Designing a minibinder against a Rhodospirillaceae pyrophosphokinase

The binder covers a surface formed by the target's N-terminal helix and the strands and loops beside it, where nonpolar side chains lie among several acidic ones. The target is 2-amino-4-hydroxy-6-hydroxymethyldihydropteridine pyrophosphokinase from a Rhodospirillaceae bacterium, and the binder is a helical protein of 65 residues. All structures and outcomes here come from computation, and none reflects a measured affinity.

Target sequence: MAVFLLREWLDMEEVYIGVGSNVGDRKANLNNASCKLSEFMIVTNKSGVYETEPQYFLKQAKFLNAVLCGYTDFEPLDMLGKLKKLETLLGRVDGPRNGPRLIDLDLLYYGRRCISTDILEVPHPRIQERYFVLRPLLDIAPNLKHPISGKTVKQLISELPIGNGNGTLKLTGLE

Starting binder: RRLRRARRRLRRQILANGSLEFLFPRMYRRLKRRDPDITPEEFDRLFDASAEVFLARVLRRRRRR

Each round makes replacements in the binder and is compared with the running best, initially the starting design.

Round 1 makes F47R and F54T, and the modelled interface deteriorates. Both phenylalanines lie in the binder's third helix against target W9, with F54 also reaching target Y71. The variant cannot be placed reliably, plausibly because a charged chain and a small polar one substitute poorly for aromatic packing.

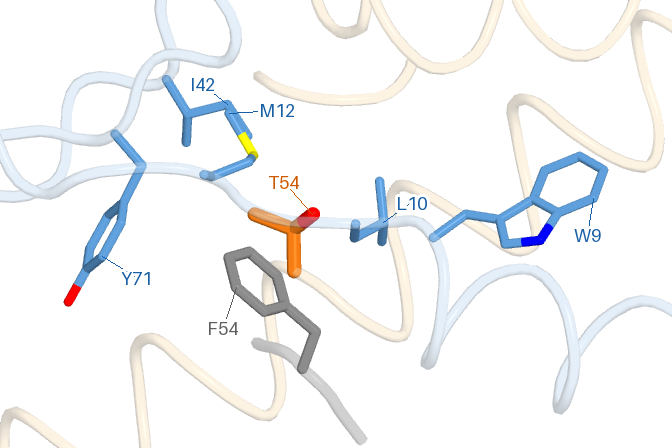
F54T near target W9 and Y71, with the old side chain gray, the new one orange and target residues blue. Throughout, dashed lines are the polar contacts of just the one model drawn; the text counts only contacts that most of the models share.

In round 2, M27S with A51S is computed to be unfavorable. M27, in the binder's second helix, rests on target L5, E8 and W9, while A51 only grazes W9. The binding mode becomes uncertain; serine is probably too short to fill the methionine's space.

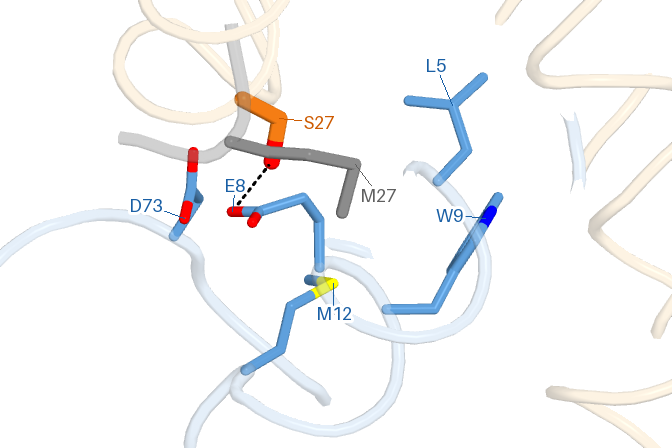
M27S near target L5, E8 and W9.

Round 3 pairs L10S with R26Y and is predicted to destabilize the complex. Binder L10, in the first helix, covers target I42, and binder R26 contacts target D73 and forms a salt bridge with E75. No dependable pose emerges, and lost nonpolar bulk or lost charge could be responsible.

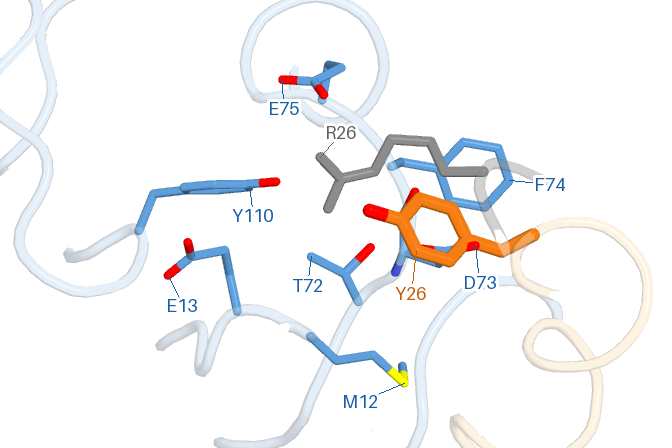
R26Y overlaid on the earlier pose, near target D73 and E75.

R34M and F54Y, in round 4, are expected to reduce affinity. Binder R34 lies against target F4. Tyrosine keeps the ring at binder position 54 but adds a hydroxyl that may suit the packing around target W9 poorly. The variant's placement is too uncertain to confirm this.

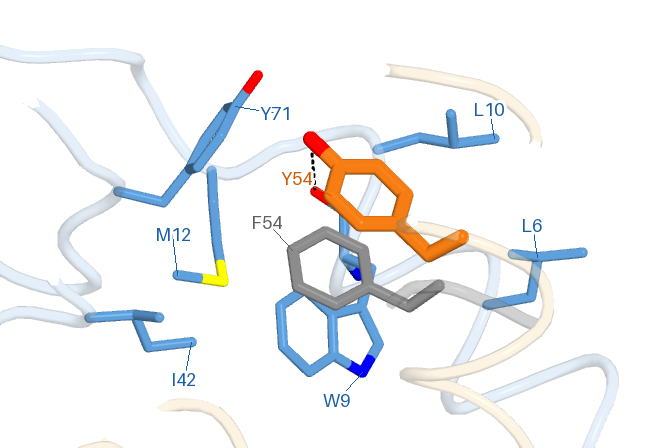
F54Y near target W9 and Y71.

Round 5, with F24V and V53W, is expected to give a weaker binder. Binder F24 spans target W9, M12, I42 and D73, while binder V53 meets target L6. Shrinking one may leave a gap and enlarging the other may cause crowding, though no reliable arrangement is found.

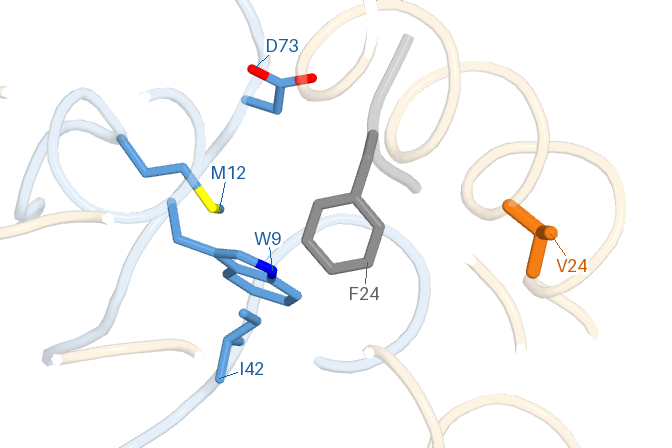
F24V overlaid on the earlier pose, near target W9, M12 and I42.

With S50T and R62Q in round 6, the modelled interface improves. Threonine keeps the serine's hydrogen bond to target W9 and, with its extra methyl group, now packs against target A2, L5 and L6. Binder Q62 still touches target N45 but gives up the arginine's hydrogen bonds and its salt bridge to target E14. The added packing is a plausible source of the gain, although neither replacement is tested alone. Both enter the running best.

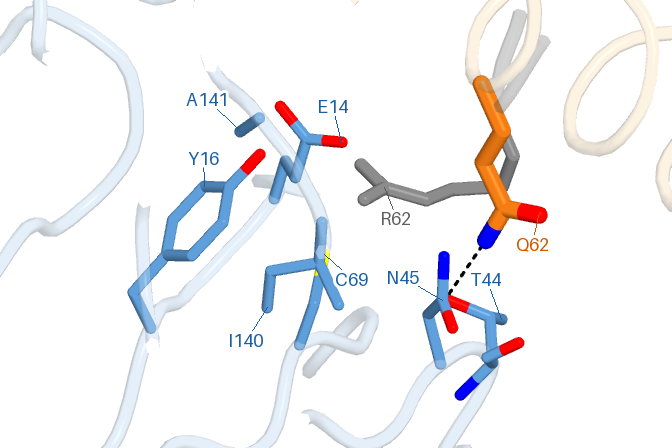
R62Q near target E14, Y16 and N45.

Round 7 brings F24R and R34E, which are computed to be strongly unfavorable. The variant has no well-defined placement. Arginine would put a charge where binder F24 meets target W9, M12 and I42, a likely cost, while glutamate shortens and reverses the charge of the side chain beside target F4.

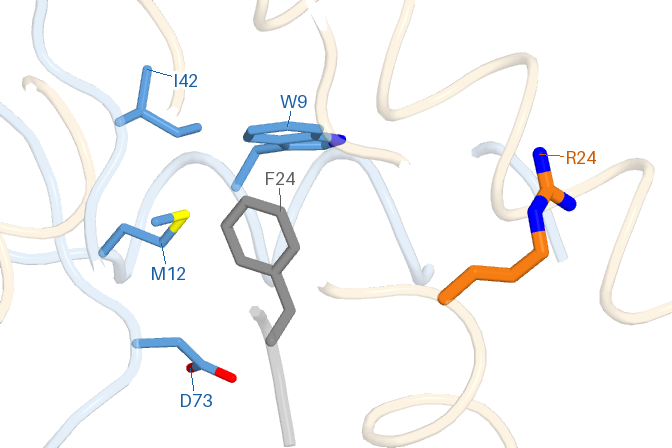
F24R overlaid on the earlier pose, near target W9, M12 and I42.

In round 8, R57P and Q62K are predicted to destabilize the complex. Binder R57 had touched target L10, and Q62 target N45; neither new residue keeps a consistent contact. Elsewhere some packing is gained, but binder F24 leaves target W9 and binder R65 loses its salt bridge to target E14. Proline, lacking a backbone amide hydrogen, may disturb the third helix.

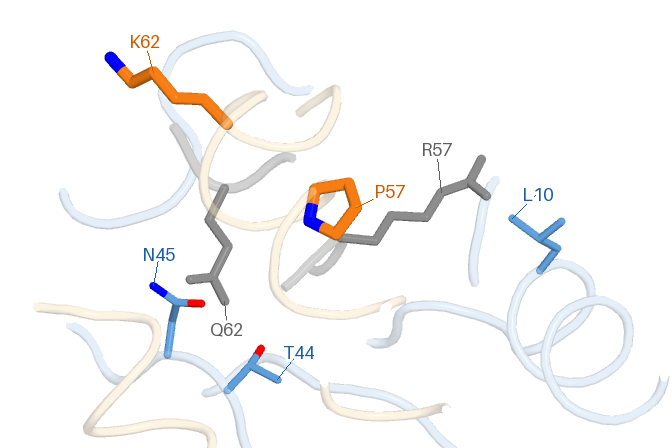
R57P and Q62K near target L10, T44 and N45.

F47I with F54I, in round 9, is expected to give a weaker binder, and its pose is unresolved. Isoleucine remains hydrophobic but lacks the flat face that each phenylalanine presents to target W9. Together with round 1, this suggests that shape matters at one or both positions.

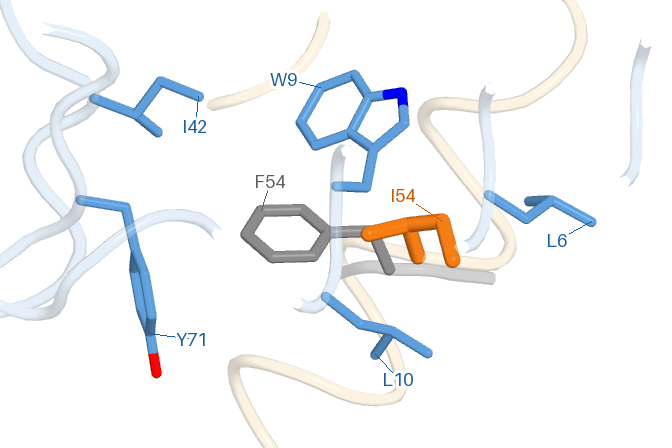
F54I near target W9, I42 and Y71.

Round 10 makes R26L and R65Y, and the modelled interface deteriorates sharply. The arginines form salt bridges with target E75 and E14, respectively. Neutral side chains can keep neither, which may explain why the variant finds no convincing position.

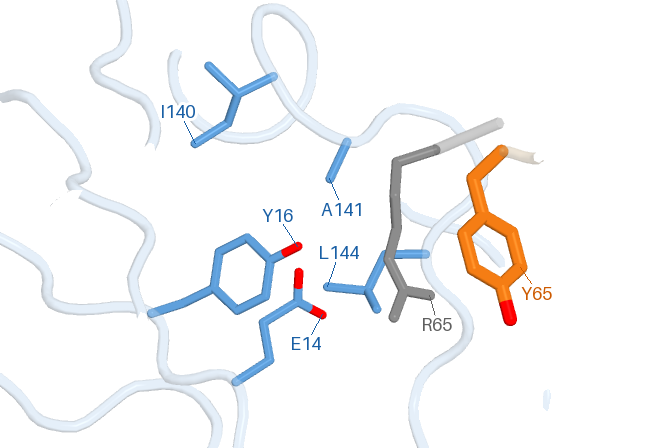
R65Y overlaid on the earlier pose, near target E14 and A141.

R26E and R34G, in round 11, are expected to reduce affinity greatly. Glutamate would face the acidic target residues D73 and E75, inviting repulsion, while glycine removes the side chain covering target F4 and may loosen the second helix. The model offers no trustworthy pose to distinguish these effects.

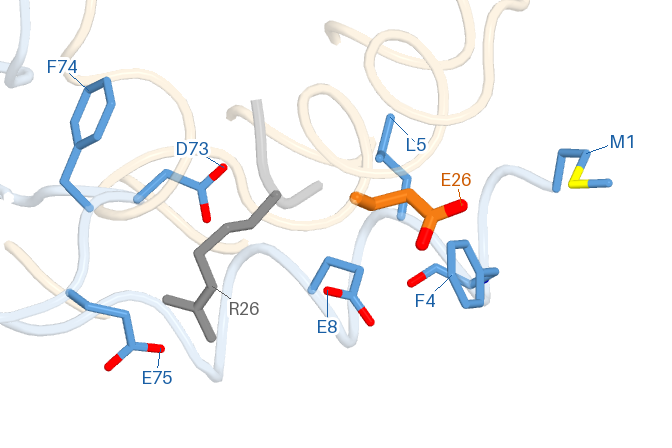
R26E overlaid on the earlier pose, near target D73 and E75.

Round 12 introduces L59V and R65Q, a pair computed to be favorable. Binder position 59 has no lasting target contact before or after. At the binder's C terminus, Q65 gives up the salt bridge to target E14, stays against target A141 and gains a backbone hydrogen bond with target N143. Binder I14 also picks up target I42. The E14 bridge thus appears dispensable, which points toward R26L as the costlier change in round 10. Both replacements are carried forward.

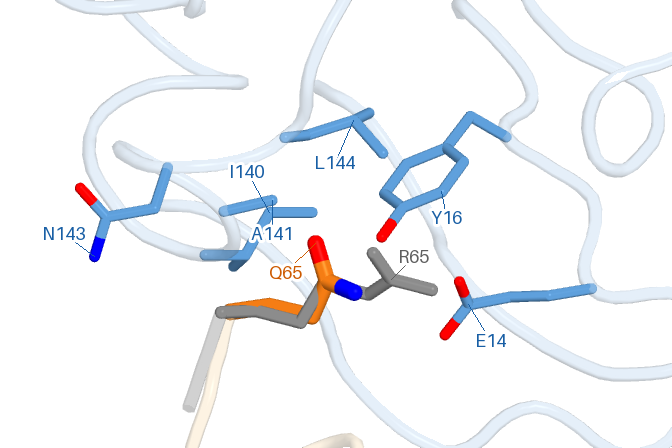
R65Q near target E14, A141 and N143.

In round 13, T50N with V58T is predicted to destabilize the complex severely. Binder T50 packs against target A2 and L5 and hydrogen-bonds to W9, while binder V58 covers target T44 and Y71. Both replacements add polarity at packed sites, a possible reason that the binding mode is no longer clear.

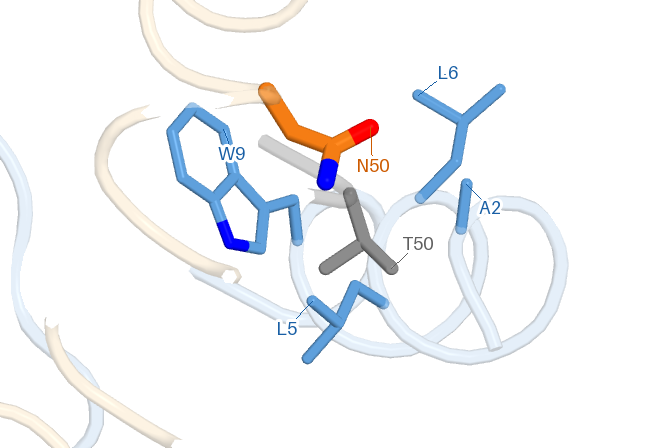
T50N near target A2, L5 and W9.

Round 14, with M27F and L31A, is expected to give a much stronger binder. F27 lies against target L5, E8 and W9, forgoing the methionine's contact with target M12 and backbone hydrogen bond to D73. A31 keeps target M1 but releases F4. One helical turn apart, the two may fit together, with alanine making room for the ring. Contacts also rearrange nearby: binder N17 and S19 gain hydrogen bonds to target S38 and V43, while binder F24 leaves target W9. The pair joins the running best.

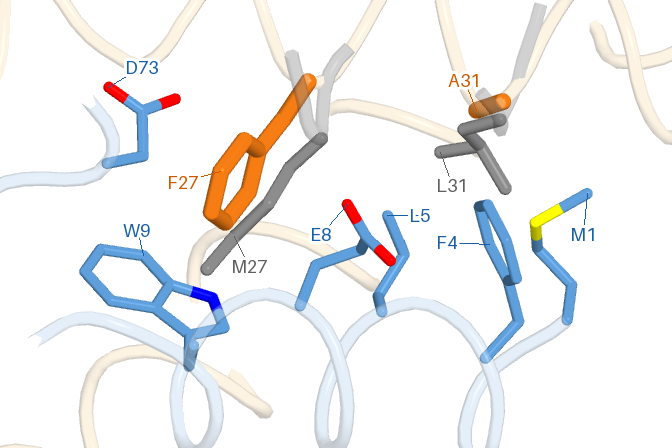
M27F and L31A near target M1, L5, E8 and W9, with the old binder overlaid on the new pose.

R34E and A51G, in round 15, are computed to be highly unfavorable. Binder E34 retains target F4 but loses M1, and G51 scarcely reaches target W9, against which the alanine had packed. The binder shifts, losing first-helix contacts with target S38, I42 and T44 and bringing its R9 near the like-charged target K46.

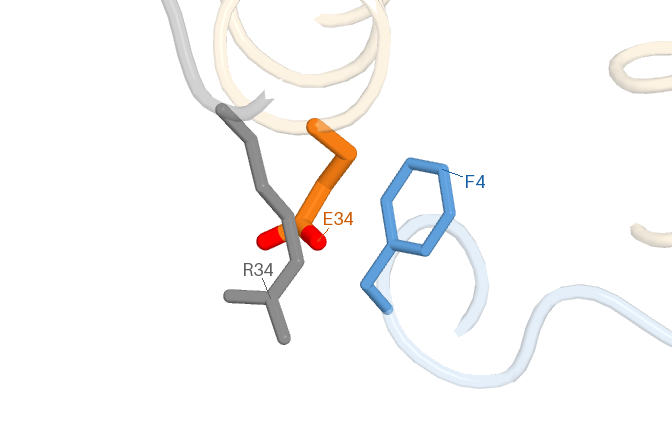
R34E near target F4, with the old binder overlaid on the new pose.

Round 16 combines Y28F with R34E, and the modelled interface is essentially unchanged. Binder position 28 makes no sustained target contact with either ring, and E34 packs on target M1 and F4 as arginine did, although binder L46 loses some packing. Glutamate is therefore tolerable in this setting, suggesting that A51G drove the loss in round 15, perhaps by removing packing and making the helix more flexible. The running best stays as it is.

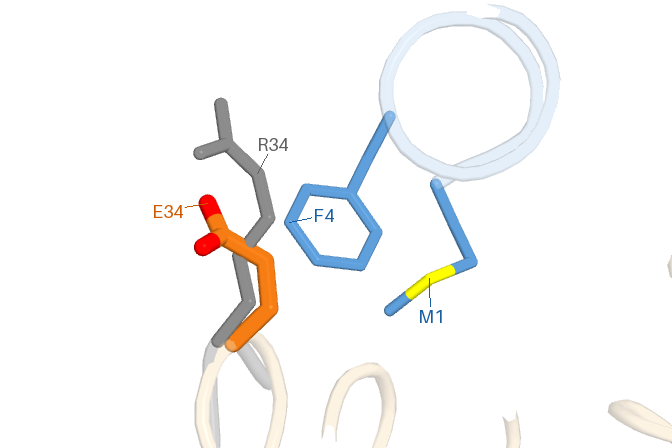
R34E near target M1 and F4.

The best design overall comes from round 14 and carries M27F, L31A, S50T, L59V, R62Q and R65Q. Its interface is predicted with confidence, and it is expected to be a much stronger binder than the starting design.

Final binder: RRLRRARRRLRRQILANGSLEFLFPRFYRRAKRRDPDITPEEFDRLFDATAEVFLARVVRRQRRQ

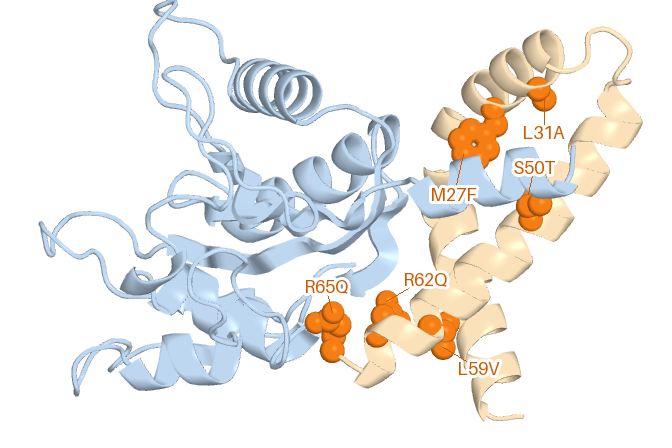
The final complex, with the target pale blue, the binder pale orange and side chains that differ from the start as orange spheres.

The predictions favor nonpolar packing around target W9 and its helix, although paired replacements leave individual contributions uncertain. They favor phenylalanine at binder positions 27, 47 and 54, alanine at 31 and 51, and threonine at 50 to combine packing with a hydrogen bond to W9. In the final model, binder L20, F22 and L23 extend this cover over target I42, and binder V58 covers target T44 and Y71. Arginine suits binder positions 26 and 30, opposite target D73 and E8, whereas neutral glutamine serves at 62 and 65, and position 34 can accept either charge. The predictions argue against small or polar substitutes in the packed center, loss of the positive charge at 26, and glycine or proline within the contacting helices.